# Recognition of a peptidase M15B domain by a designed minibinder

The target was a peptidase M15B domain-containing protein from an unclassified Candidatus Epulonipiscium.

Target sequence: MRKILGLLTLTLITPVFANETRTDVLQEDRLYSVIINQTNTLKEEYTPINLVMPKVKFYTPGNIEKNYMELEAATHLEQMFNDAIQEGIILYAVSGYRSYERQKQLYDIAVQTYGEAQNTVAKPGQSGHQTGLVMDIVGESGHLLLQSFGNTKEGVWVRHNAHKYGFIIRYPKEKEHITGIVYEPWHIRYVGIELATYCYTNNMTLEEVDLS

Starting minibinder, 65 residues: KKLTDEDFEKITGNPENRQEILDYAEENDIMPFAAFKDILRELGYDTSDLKRYKIAFLIVVYGVI

The site comprised a target helix running from Arg102 to Tyr114, a loop bearing Thr120 and Val121, and another loop from Gly142 to Leu146, with Tyr59, Thr60 and Trp186 nearby. All structures and binding outcomes described here were predicted by computation, and none was measured. Each candidate was made by editing the best design so far, called the template, and was compared with it.

## The binder's fourth helix

The first candidate carried A56S, in the fourth helix. The starting design had no reliable placement on the target, so Ala56 had no assignable partners. When A56S was introduced, predicted binding held steady. The binder's position remained uncertain, and the edit was set aside.

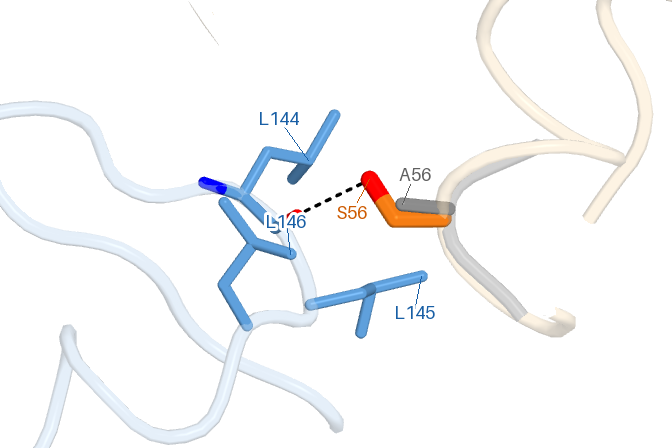
The A56S edit near target Leu144, Leu145 and Leu146, with the old side chain in gray, the new one in orange and target residues in blue. In every panel, a dashed line is a polar contact in that particular model; the description keeps to bonds found in a majority of the models.

I59Y altered the same helix, where the contacts of Ile59 were equally undefined. Following this edit, the complex showed improved predicted binding, and the candidate became the template. The binder now took up a definite position, with its Tyr59 against target Leu144 and Leu145. The broad ring probably offered these leucines a better nonpolar surface.

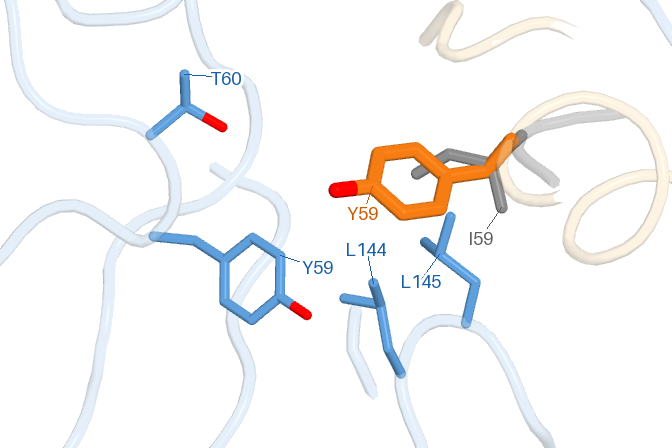
The binder's I59Y edit with target Tyr59, Thr60, Leu144 and Leu145.

L58Q/Y62F changed the side facing the target helix, where binder Leu58 touched Ala110, Thr113 and Tyr114, and binder Tyr62 touched Ile109 and Thr113. Grafting the pair onto the template loosened its modelled grip. Gln58 hydrogen-bonded to the backbone of target Leu106 and lay against Ile109 and Ala110, abandoning Thr113 and Tyr114, while Phe62 kept the tyrosine's partners. Losing leucine's nonpolar packing may have mattered, but either edit could have been responsible.

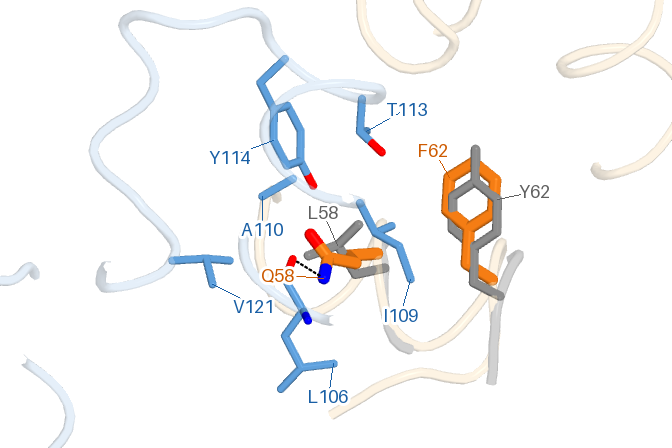
L58Q/Y62F with target Leu106, Ile109, Ala110, Thr113, Tyr114 and Val121.

F57N replaced a fourth-helix ring that rested on target Thr113 and Tyr114. When it entered the template, predicted binding declined. Asn57 formed a hydrogen bond to Tyr114, apparently a poor exchange for aromatic packing. Other contacts shifted too: binder Ile55 reached target Trp186, while binder Lys51 lost its salt bridge to target Glu176.

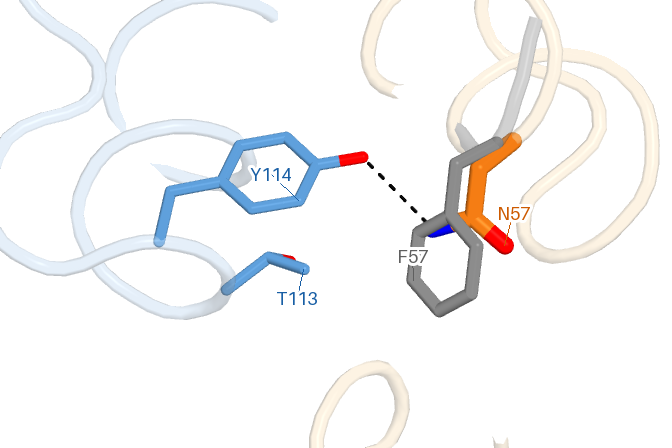
F57N beside target Thr113 and Tyr114.

## The binder's first helix and C-terminus

D5R/I65T altered both ends of the binder. Asp5, in the first helix, touched target Leu146 and hydrogen-bonded to Ser148, while the terminal Ile65 lay against target Leu106 and Leu145. Following these edits, computed binding was impaired. Arg5 hydrogen-bonded to target His143 instead, and Thr65 to target Ser95 and Arg98, while binder Phe8 and Glu9 came away from Leu146. The new polar links seemingly did not repay the lost packing, though the edits were not tested separately.

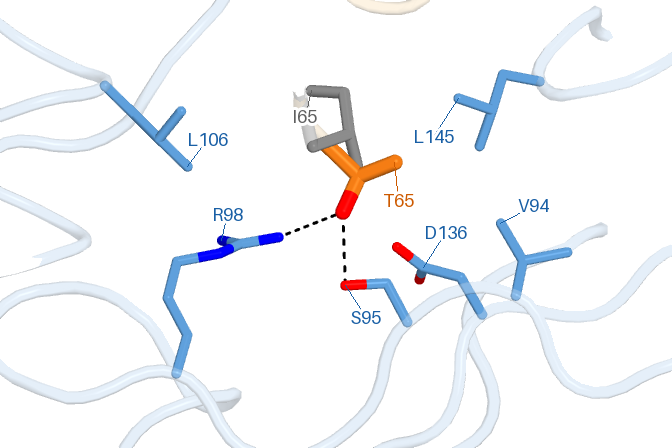
I65T with target Val94, Ser95, Arg98, Leu106, Asp136 and Leu145.

E9L exchanged a first-helix glutamate that leaned on target Leu146. Grafting it onto the template left the predicted grip essentially unchanged, and it was not kept. Leu9 touched the same residue, suggesting that the glutamate's methylene groups already supplied the useful nonpolar contact.

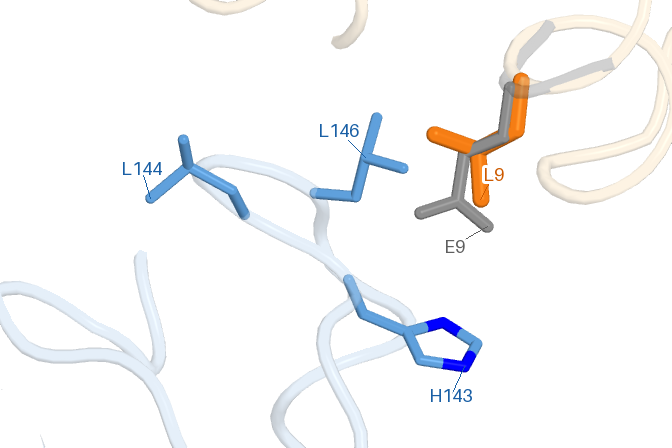
E9L near target His143, Leu144 and Leu146.

## The end of the target helix

K54F replaced a fourth-helix lysine that lay against target Tyr114 and Thr120 and made a backbone hydrogen bond to Tyr114. When it was introduced, predicted binding improved greatly, and this candidate became the template. Phe54 contacted target Ile109, Ala110, Thr113, Tyr114, Thr120 and Val121. The ring probably filled a largely nonpolar recess between helix and loop, where a charge would be costly to bury. Elsewhere, binder Tyr59 gained a hydrogen bond to target Thr60, and binder Glu9 one to the backbone of target Leu144, while binder Met31 withdrew from target Thr113, Tyr114 and Gly115.

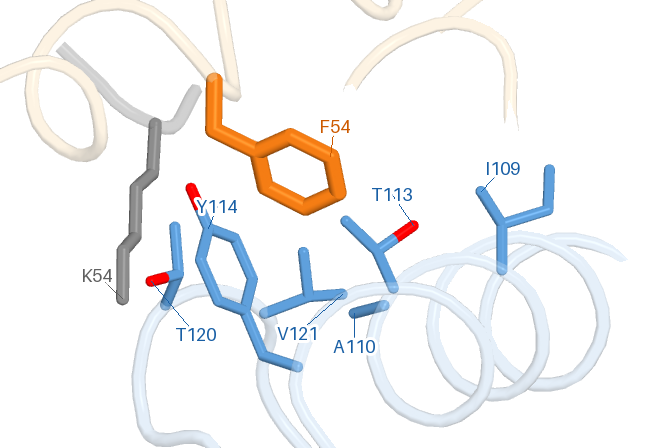
K54F among target Ile109, Ala110, Thr113, Tyr114, Thr120 and Val121.

M31T shortened that methionine, which sat in a binder loop and now touched target Gln112. Following the edit, the modelled complex bound about as well as before, and the template stood. Thr31 also reached Gln112, so the contact apparently needed no long side chain.

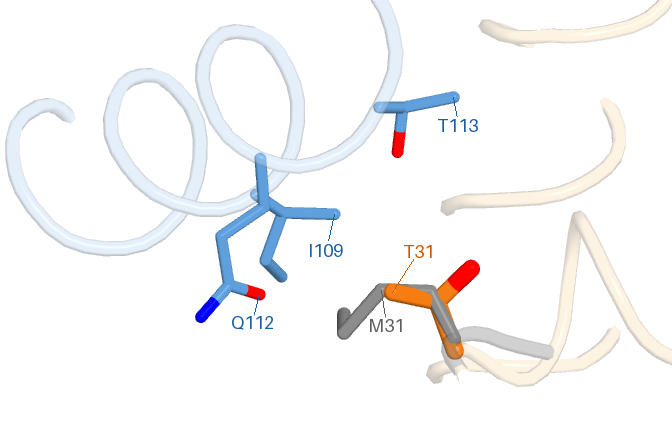
M31T near target Ile109, Gln112 and Thr113.

M31L put leucine in place of the same methionine beside Gln112. Grafting it onto the template made little difference to the expected grip, and Met31 stayed. Leu31 preserved the contact. The similar showing of methionine, threonine and leucine suggested a tolerant position at the rim of the interface.

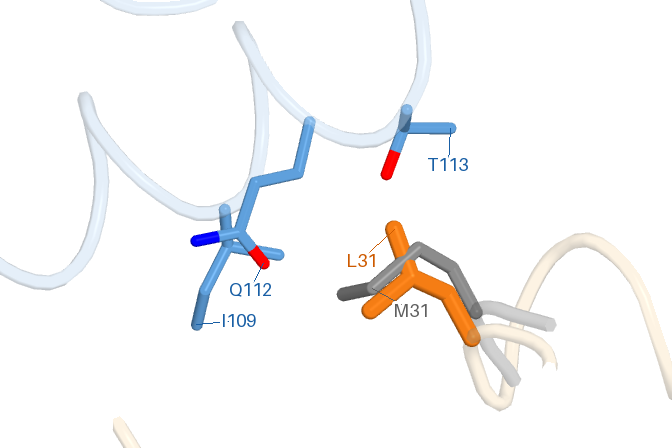
M31L near target Ile109, Gln112 and Thr113.

## Around target Leu146

E6D/Y53L changed Glu6 of the first helix, which only grazed target His143, and Tyr53 of the fourth, which rested on target Leu146. When both edits were introduced, predicted binding declined sharply. Asp6 remained marginal, Leu53 scarcely reached Leu146, and binder Glu9 lost its hydrogen bond to the target's Leu144 backbone. Removal of the tyrosine ring seemed the likelier cause, but aspartate is less favorable in helices than glutamate and may have contributed.

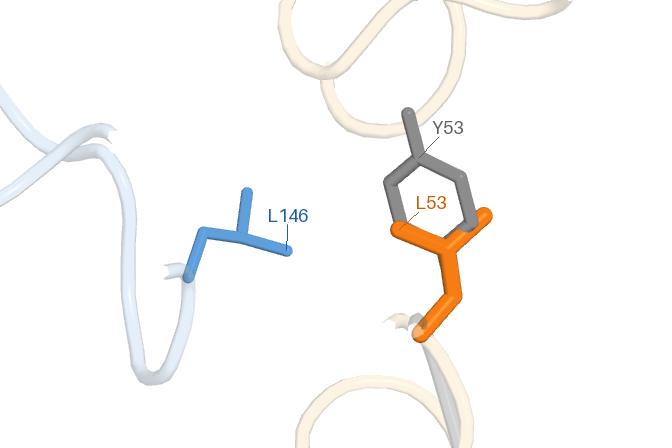
Y53L beside target Leu146.

E9K reversed the charge of binder Glu9, which in this template touched target Leu146 and hydrogen-bonded to the backbones of His143 and Leu144. Following the edit, the complex showed weaker predicted binding. Lys9 found no lasting partner, and binder Phe8 also lost Leu146. Since leucine had been tolerated at position 9 in an earlier template, lost packing was a plausible cause, perhaps compounded by the missing hydrogen bonds.

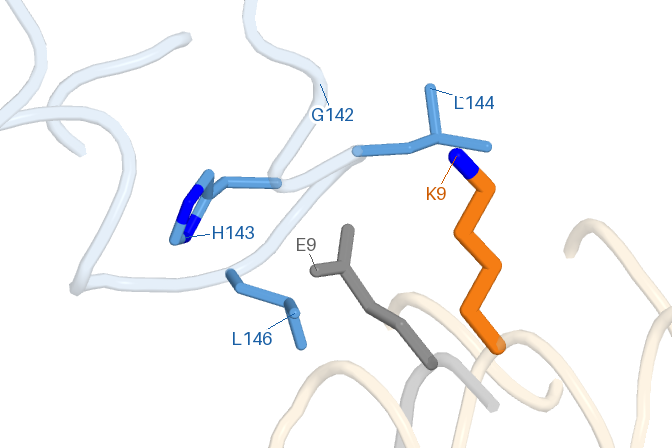
E9K with target Gly142, His143, Leu144 and Leu146.

F8K replaced the neighboring first-helix ring, another partner of target Leu146. Grafting it onto the template loosened the computed grip. Lys8 made no persistent contact with the target, probably because a flexible, charged side chain was better accommodated in water than against leucine.

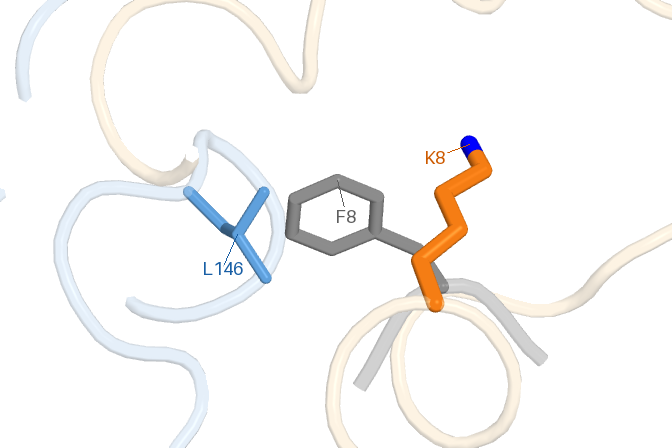
F8K beside target Leu146.

## Target Ile109 and the surrounding surface

Y62F, now made alone, removed the hydroxyl from a fourth-helix tyrosine lying on target Ile109. When it was introduced into the template, predicted binding declined. Phe62 still touched Ile109, but the backbone hydrogen bond from binder Val64 to target Arg102 disappeared. The contacts at position 62 itself did not explain the decline.

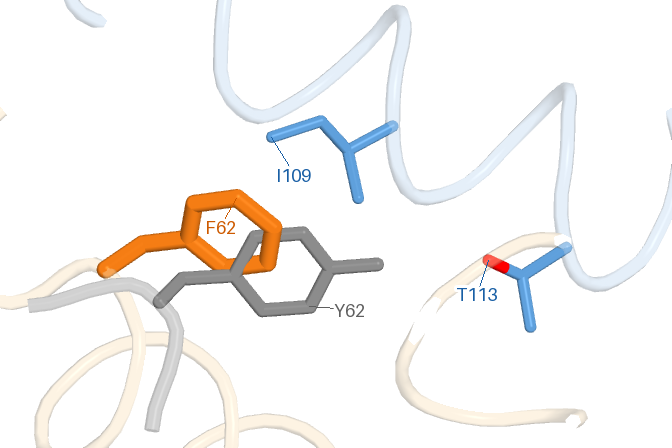
Y62F with target Ile109 and Thr113.

A56S/Y62M changed that tyrosine together with binder Ala56, which by now sat against target Leu145 and Leu146. Following the pair of edits, predicted binding improved, and the candidate became the template. Ser56 kept both leucine contacts and added a hydrogen bond to the backbone of target Leu144, as binder Glu9 lost its own bond there. Met62 stayed on Ile109, so an aromatic ring was evidently dispensable in this setting. Serine may have helped by satisfying a backbone group while adding little bulk. Neither edit could be credited alone, however, since A56S had been isolated only in a binder with no settled position.

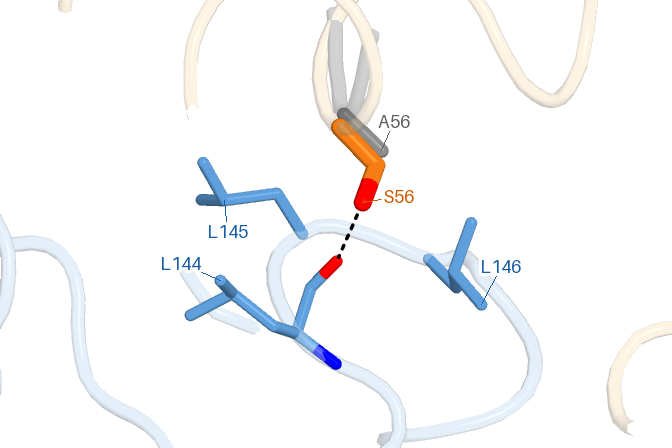
A56S with target Leu144, Leu145 and Leu146.

F33Y/V64L enlarged two binder residues. Phe33, in the third helix, touched target Thr113 and Tyr114, while Val64, in the tail, touched target Leu106 and Ile109 and bonded through its backbone to Arg102. Grafting these edits onto the template loosened its predicted grip, and they were dropped. Both new residues retained the old partners, leaving the decline unexplained.

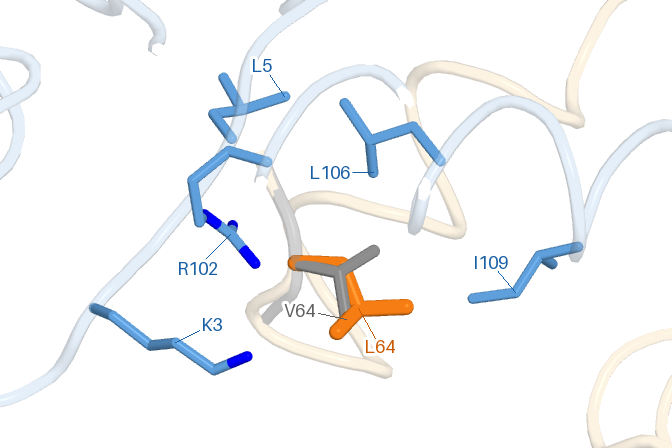
V64L with target Lys3, Leu5, Arg102, Leu106 and Ile109.

## The interface as a whole

The best design combined K54F/A56S/I59Y/Y62M. It had a confidently modelled interface and was predicted to bind far better than the starting design.

Final sequence: KKLTDEDFEKITGNPENRQEILDYAEENDIMPFAAFKDILRELGYDTSDLKRYFISFLYVVMGVI

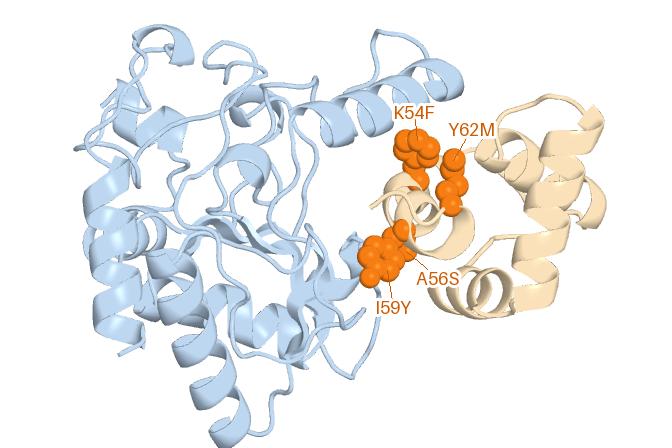
The whole final complex, with the target in pale blue, the binder in pale orange and side chains that differ from the start as orange spheres.

The predictions favored an interface built on the binder's fourth helix, with an aromatic ring at position 54 between the target helix and Thr120 and Val121, and a tyrosine at 59 against target Leu144 and Leu145. They also favored a small hydrogen-bonding serine at 56 in combination with methionine at 62. Target Leu146 appeared best served by the binder's aromatic Phe8 and Tyr53, supported by a residue at 9 able to lie against it. Binder position 31 accepted each side chain tried.

The predictions disfavored lysine at binder positions 8 and 9, asparagine at 57 and phenylalanine at 62, along with the pairs L58Q/Y62F, D5R/I65T, F33Y/V64L and especially E6D/Y53L. Candidates that gained hydrogen bonds at the expense of nonpolar packing fared worse, whereas those that added them while preserving or extending the packing were predicted to bind better.